Biochemist: The target is a head-to-tail connector complex protein, or possibly one domain of it.

Target sequence: MSLDPMTSVVPFLRGQSDIPTGSVVGDMNDREVGDTTVYVYVEDGYRFLRDVGDRIYVSYEVYSLDRGEAVNLSLVVRKHLLEGFRDVSLGDLYFLDSHDEEYPNYEPDASSREHVYCGVVSLYCVEN

Starting binder sequence: RKRIREKVEELKNGESYDPIDLRVVYRLAARVDDPKEGKKLIDDYFEDFPDAKPSEDELFEQVKDFSDEELEKLRKVLAVEN

Computed backbone of the complex, before any changes:
């Protein structure tokens, strides 16, 4: 697949009313400690069907100084990744299905004292 | 994260398969207008993942929640002879 699926995933998540405005990023370059953050990226992937499409593993890391916010937002992100990418065209990609790979788990950042919840959802996609 | 990368490496090499991929392949095959093209998708998948071929019971479990239209189309696809 010649297109980065994050060009579809990031804008989709940014459009959700239950995700804080400005929180979704594809890189951490402009982030500061204490920013409530939803960091999403492709962890890995493979071609599930020759000449047709790929299965990609999308990792999400949710940062907050409030543990309740971090866990609740991670579950909101998980919901959108599982429900919002079934039989939908988003930009130049068509998404077929999704699968829960890792339930959000607690991975605090000892140096910044931030609460972090991390999980993984896989997505099946083809180019339009 | 390390587990996902190890799992994916085996899948890339055809050393293992994920049954969930097969369900996606069946749904795609049911959506293609020409049953011969649908059959090709299934055949291409099993060429790359030969150990993934299901028993009748396994096939039923993969497609039991498909719509009646999808199941009828898939029946035609699976009936195509090579």

How does this 82-residue minibinder sit?

Structural biologist: It lies across the target's strands. The binder's first helix runs past target Glu43, Asp44, Tyr46 and Tyr57, its second covers Phe48, Leu96 and Tyr124, and its third reaches Leu49 and Arg50. All structures and binding verdicts here are computed, and none has been tested experimentally. Each mutant is built on and compared with the baseline, the best binder so far.

Biochemist: How do you rate p.Arg1Leu + p.Asp48Asn for binding?

Structural biologist: Harmful, most likely. Binder Arg1 forms salt bridges with target Glu43 and Glu61 and a hydrogen bond to Ser59, whereas leucine only rests against Glu43. In the third helix, Asn48 gives up the salt bridge to target Arg50. Both mutations remove charge pairing, so either could be responsible.

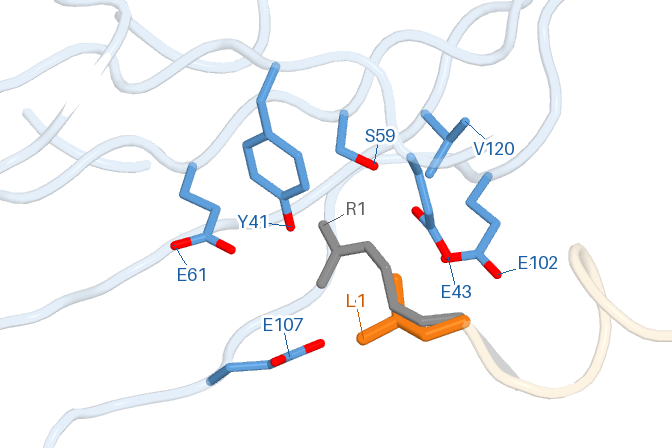
Binder p.Arg1Leu near target Glu43, Ser59 and Glu61, with the old side chain gray, the new one orange and target residues blue. Throughout, dashed lines are the polar contacts of just the one model drawn; the discussion ignores those that don't recur across predictions.

Biochemist: Is p.Val8Arg worth pursuing?

Structural biologist: Not for binding, which is predicted to be unchanged. This first-helix arginine gains a salt bridge to target Glu43 and stays against Asp44 and Tyr57, but loses valine's contact with Tyr46. Binder Arg1 also lets go of target Glu61, so gains and losses may cancel.

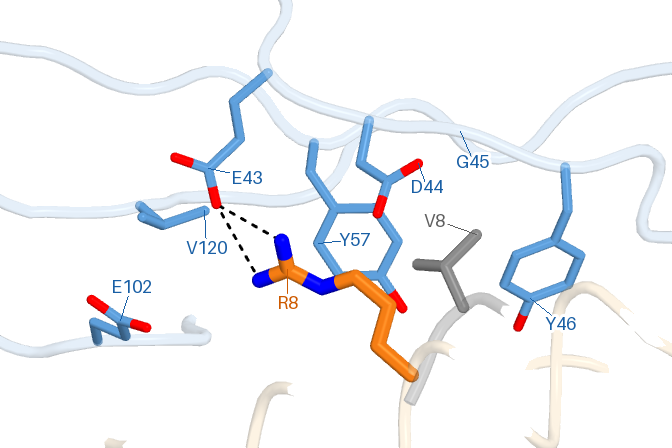
Binder p.Val8Arg with target Glu43, Asp44, Tyr46 and Tyr57.

Biochemist: After p.Ile4Leu + p.Glu47Asp, how well does it bind?

Structural biologist: Probably about as well as before. Leu4 keeps isoleucine's contacts with target Tyr57 and Val120 and adds Glu102, while the shorter Asp47 still pairs with target Arg50. Both mutations preserve the original chemistry.

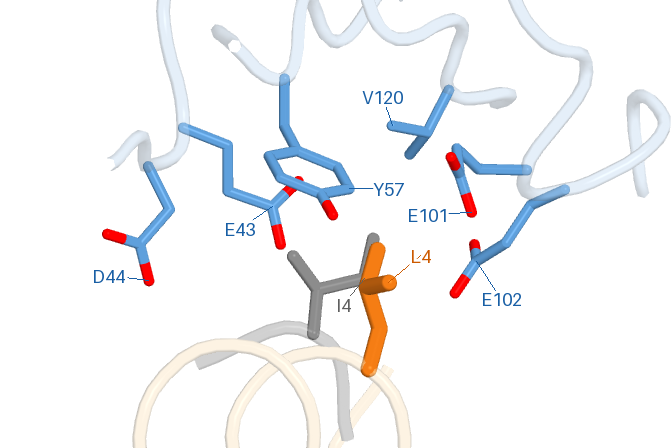
Binder p.Ile4Leu with target Tyr57, Glu102 and Val120.

Biochemist: Does p.Lys12Ile make it a better binder?

Structural biologist: No, it's predicted to be no different. The first helix trades lysine's salt bridge to target Asp44 for a hydrophobic contact with Tyr46. Binder Arg5 takes up pairing with that aspartate, which may compensate. The starting design remains the baseline.

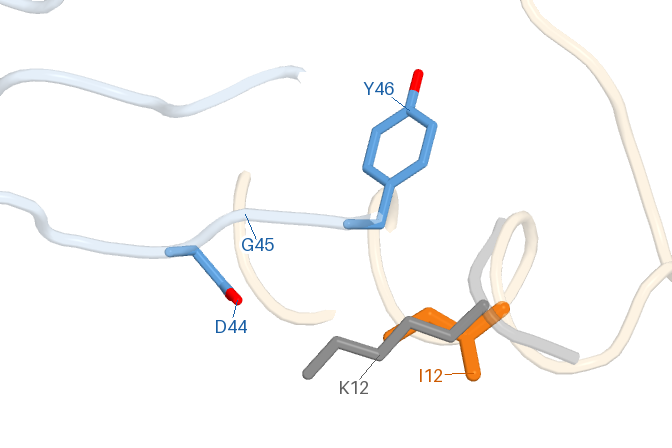
Binder p.Lys12Ile with target Asp44 and Tyr46.

Biochemist: What is your rating of p.Ile20Arg?

Structural biologist: Beneficial, most likely. In the second helix, isoleucine lies against target His99 and Tyr124. Arginine keeps the His99 contact and reaches Glu101 for a salt bridge. A long side chain with a charged tip seems to suit this polar spot, despite the positive target Arg55 nearby. This becomes the baseline.

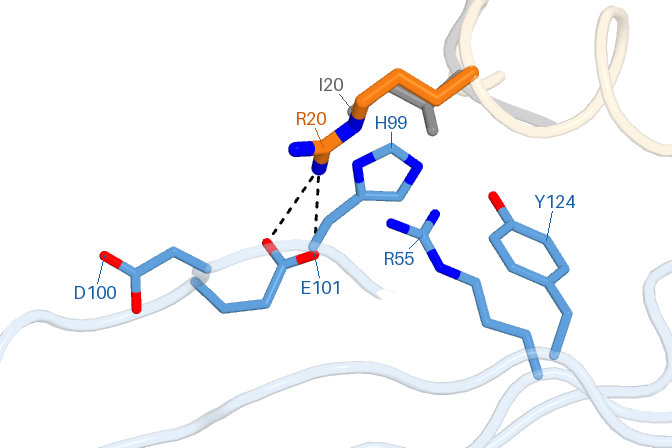
Binder p.Ile20Arg with target Arg55, His99, Glu101 and Tyr124.

Biochemist: Is the p.Leu41Tyr mutant worth following up?

Structural biologist: Not for binding, as the prediction hardly moves. Leucine in the third helix already touches target Leu49, and tyrosine extends that to Val52. The patch apparently accepts the larger ring without rewarding it.

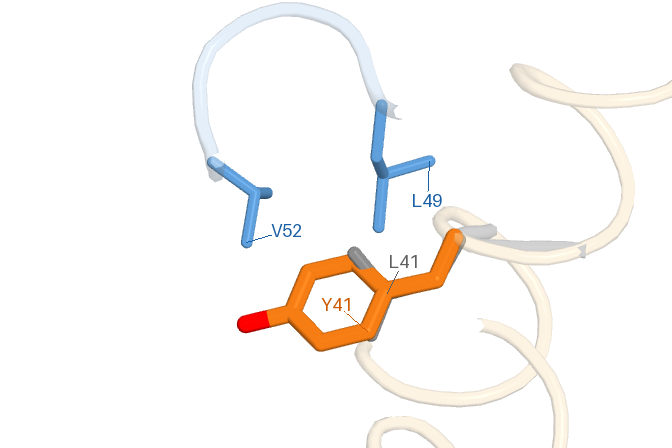
Binder p.Leu41Tyr with target Leu49 and Val52.

Biochemist: How well does it bind after p.Arg5Gln + p.Leu28Asn?

Structural biologist: Probably less well than before. Gln5 loses arginine's salt bridge and backbone hydrogen bond to target Glu43. Leu28, in the second helix, sits against target Phe48 and Leu96, but polar asparagine only grazes that greasy surface. Either loss could explain the decline.

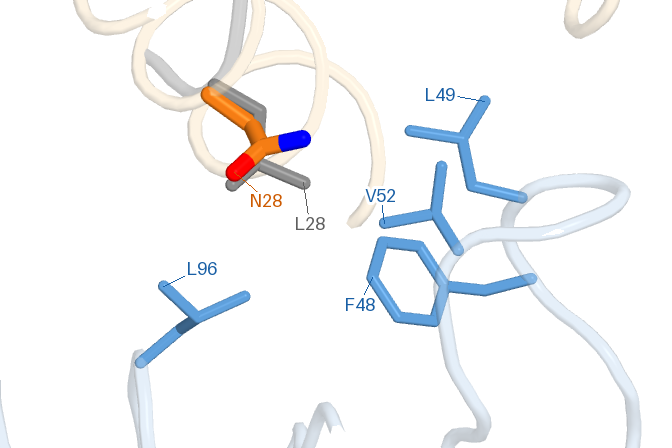
Binder p.Leu28Asn with target Phe48, Leu49, Val52 and Leu96.

Biochemist: Does p.Val8Arg + p.Val24Ala improve the binder?

Structural biologist: Yes, it's predicted to, and this becomes the baseline. Arg8 now pairs with target Glu43 and Asp44. Ala24, in the second helix, keeps valine's contacts with target Phe48 and Tyr124 but drops Leu96, and binder Arg20 loses target Glu101. A smaller residue may let the helix settle more comfortably. However, Arg8 alone was neutral on an earlier baseline and Ala24 has no mutant of its own, so the gain could depend on the combination.

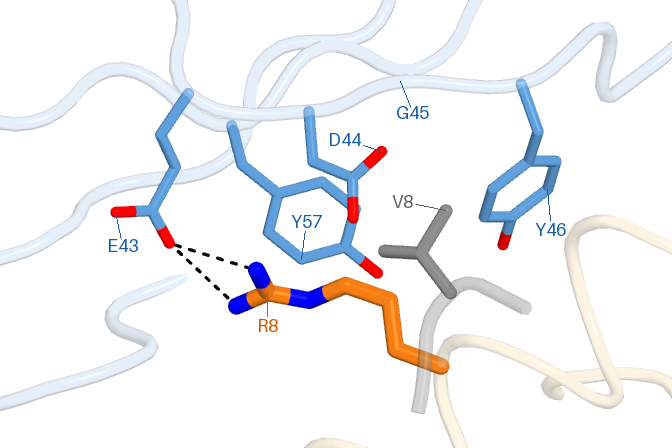
Binder p.Val8Arg with target Glu43, Asp44 and Tyr57.

Biochemist: How would you rate p.Arg23Lys + p.Glu81Pro?

Structural biologist: Neutral, most likely. Lysine preserves the second helix's salt bridge to target Asp97. Binder position 81, in the terminal loop, makes no lasting contact with the target as either residue.

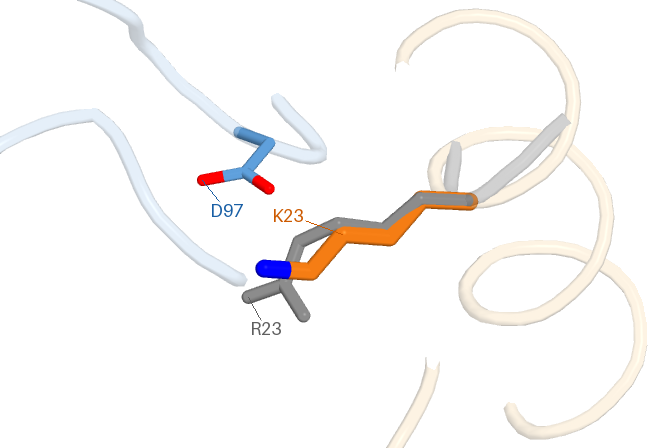
Binder p.Arg23Lys with target Asp97.

Biochemist: Is p.Ala24Lys + p.Arg31Tyr worth pursuing?

Structural biologist: No, it's predicted to bind much worse. Lys24 finds target Leu96, Asp97 and His99 but leaves Phe48, and it puts a long, charged side chain where alanine sat against aromatic rings. Further along the helix, Tyr31 loses arginine's salt bridge to target Asp87 and hydrogen bond to Tyr94. Crowding, those lost bonds or both may outweigh the new contacts.

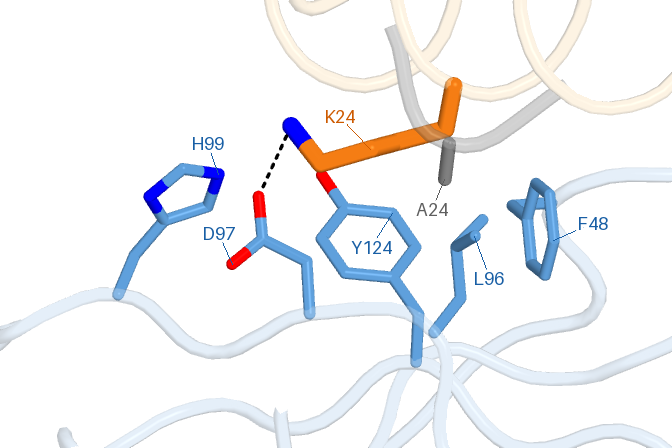
Binder p.Ala24Lys with target Phe48, Leu96, Asp97, His99 and Tyr124.

Biochemist: After p.Leu11His + p.Asp21Pro + p.Leu28Met, how well does it bind?

Structural biologist: Probably far less well. Binder Asp21 hydrogen-bonds to target Tyr46 and Tyr124 and pairs with Arg55. Proline merely touches Tyr124, having neither a carboxylate nor a backbone amide hydrogen. His11 also loses leucine's contact with target Tyr46, while Met28 adds contacts with target Leu49 and Val52. The lost Asp21 network is my main suspect, though this mutant doesn't isolate it.

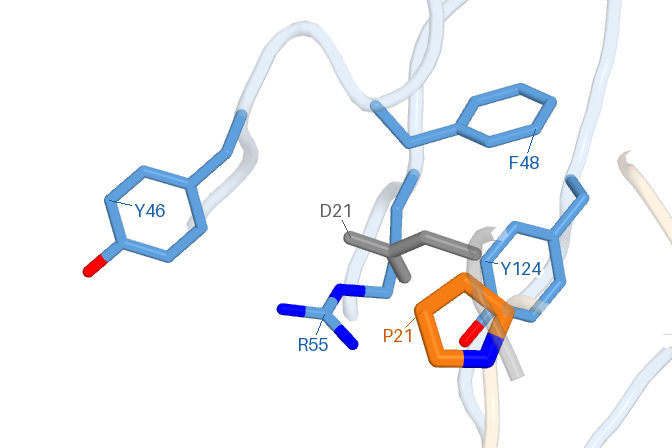
Binder p.Asp21Pro with target Tyr46, Phe48, Arg55 and Tyr124.

Biochemist: Does p.Asp18Ile + p.Arg20Asp + p.Glu47Trp make a better binder?

Structural biologist: No, a much worse one by prediction. Ile18, in the loop before the second helix, swaps a salt bridge to target Arg55 for contact with Tyr46. Asp20 picks up that Arg55 pairing, but loses arginine's hydrogen bond to target His99 and brings negative charge near Glu101. Trp47 forfeits the salt bridge to target Arg50. Poorer charge matching across these sites is a plausible cause.

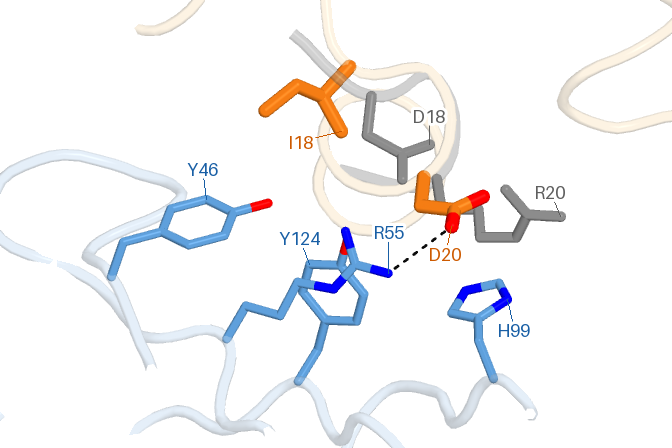
Binder p.Arg20Asp + p.Asp18Ile with target Tyr46, Arg55, His99 and Tyr124.

Biochemist: Rate p.Arg27Glu + p.Arg31Glu + p.Asp48Ser for me.

Structural biologist: Harmful, most likely. Glu27 loses arginine's hydrogen bond to the backbone of target Leu96 and sits near Asp97. Glu31 keeps contact with target Tyr94 but now faces Asp87 with a like charge. Ser48 all but lets go of target Arg50. Repulsion and lost salt bridges probably add up.

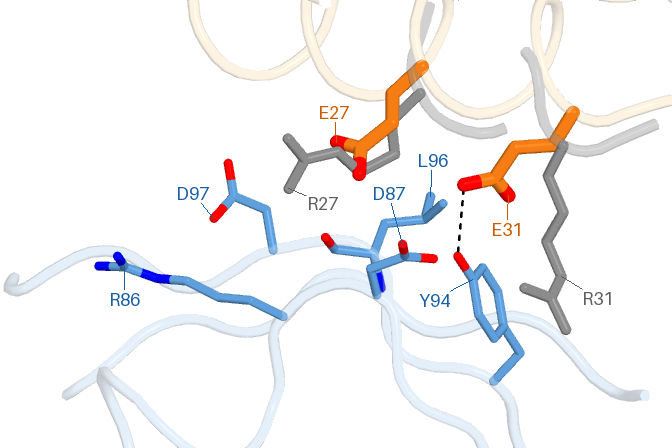
Binder p.Arg27Glu + p.Arg31Glu with target Asp87, Tyr94, Leu96 and Asp97.

Biochemist: Is p.Arg8Ile + p.Arg20Ala + p.Tyr45Phe worth taking further?

Structural biologist: No, it's expected to bind worse. Ile8 still touches target Asp44 and Tyr57 but cannot form arginine's salt bridges. Ala20 stays against target His99 and Tyr124 without the hydrogen bond to His99. Phe45 touches target Leu49 just as tyrosine does, so I suspect the missing arginines.

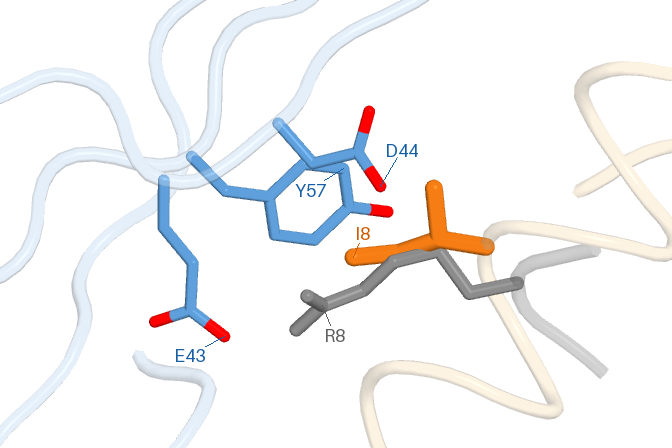
Binder p.Arg8Ile with target Glu43, Asp44 and Tyr57.

Biochemist: How well does it bind after p.Asp57Ala + p.Glu70Gln + p.Glu81Pro?

Structural biologist: Probably better than before, so all three mutations enter the baseline. Binder Glu70, in the fifth helix, sits near the negative target Asp87, and glutamine replaces that repulsion with a hydrogen bond. Binder Arg27 also takes over from Arg31 in pairing with that aspartate. Ala57 and Pro81 make no persistent target contact, which points to Gln70, although removing their negative charges could help too.

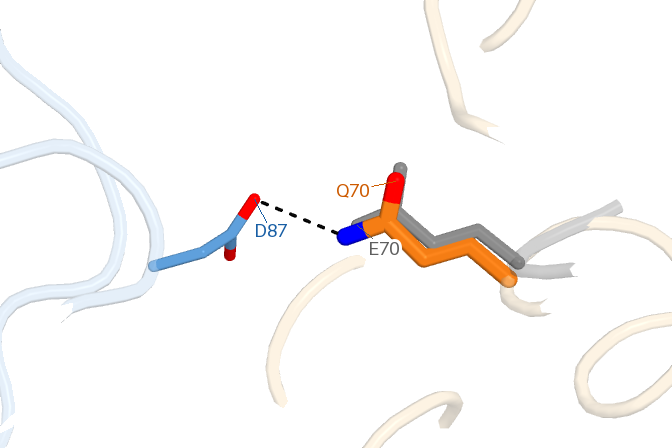
Binder p.Glu70Gln with target Asp87.

Biochemist: Does p.Asp18Lys + p.Arg23Asn + p.Ala24Leu make it bind better?

Structural biologist: No, it's predicted to be far worse, and no reliable bound arrangement emerges, so I can reason only from the old contacts. Lys18 reverses the charge that paired with target Arg55, Asn23 removes the one that paired with target Asp97, and Leu24 may be too bulky against target Phe48 and Tyr124.

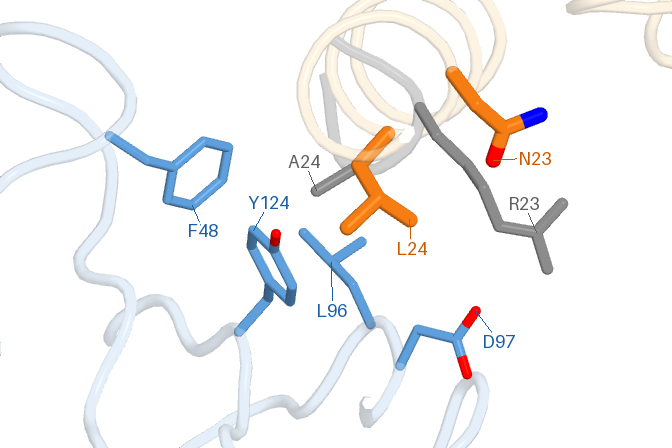
Binder p.Ala24Leu + p.Arg23Asn with target Phe48, Leu96, Asp97 and Tyr124.

Biochemist: How do you rate p.Arg23Lys alone?

Structural biologist: Neutral, most likely. This time lysine only brushes target Asp97, but binder Arg27 forms a salt bridge there instead, giving up its hydrogen bond to target Leu96. The neighbouring arginine seems to cover the loss.

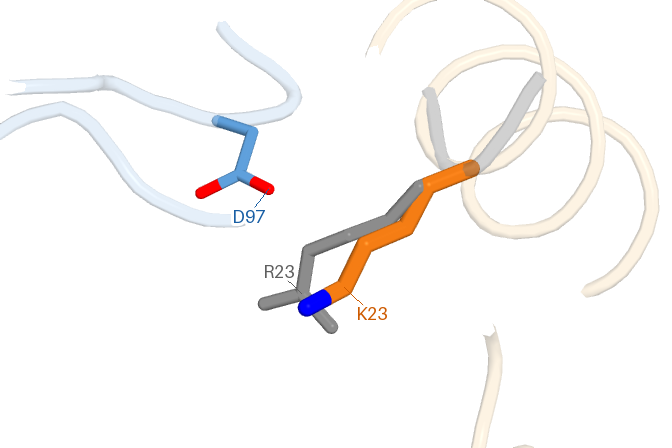
Binder p.Arg23Lys with target Asp97.

Biochemist: Is p.Glu37Gln + p.Asp51Gly worth pursuing?

Structural biologist: Not for binding, where no change is predicted. Binder position 37 is in the third helix and 51 in the following loop, and neither engages the target before or after. Removing negative charge evidently doesn't help everywhere.

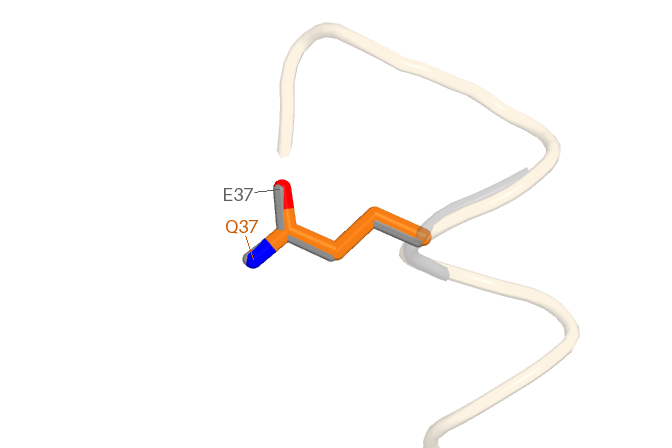
Binder p.Glu37Gln, with no target residue close enough to be drawn.

Biochemist: Which design comes out best overall?

Structural biologist: The one carrying p.Val8Arg + p.Ile20Arg + p.Val24Ala + p.Asp57Ala + p.Glu70Gln + p.Glu81Pro. It is predicted to bind far better than the start, with a confidently modelled interface.

Final binder sequence: RKRIREKREELKNGESYDPRDLRAVYRLAARVDDPKEGKKLIDDYFEDFPDAKPSEAELFEQVKDFSDEQLEKLRKVLAVPN

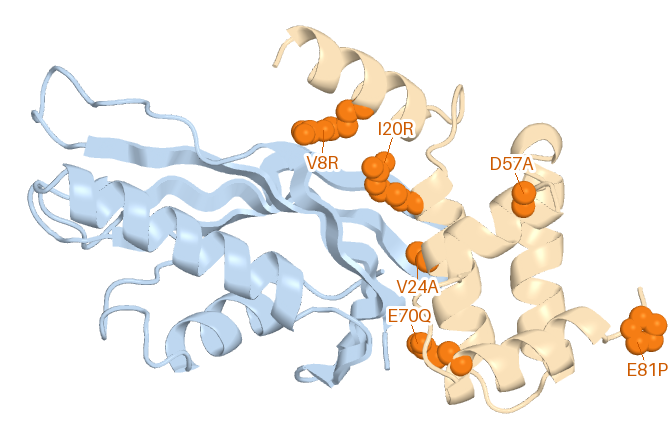
The whole final complex, with the target pale blue, the binder pale orange and side chains that differ from the start as orange spheres.

Biochemist: So what does this target want from a binder?

Structural biologist: The predictions favor a hydrophobic centre surrounded by matched charges, though much of the evidence comes from combined mutations. At the centre, binder Ala24, Val25 and Leu28 cover target Phe48, Leu49, Leu96 and Tyr124, with position 24 apparently best kept small. Binder Leu11 meets target Tyr46, while Leu41 and Tyr45 meet target Leu49. Binder Asp21 supplies a carboxylate for target Tyr46, Tyr124 and Arg55.

Around that, the predictions favor positive side chains at binder positions 1, 5 and 8, near target Glu102, Glu43 and Asp44, and at 23, 27 and 31, along target Asp87, Tyr94 and Asp97. They favor arginine at binder position 20 beside target His99, and a neutral amide at 70 beside target Asp87. Acids suit binder position 18, facing target Arg55, and 47 and 48, facing target Arg50.

The changes they disfavor are bulk at binder position 24, proline at 21, a small polar residue at 28, and removing or reversing these matched charges, especially several at once.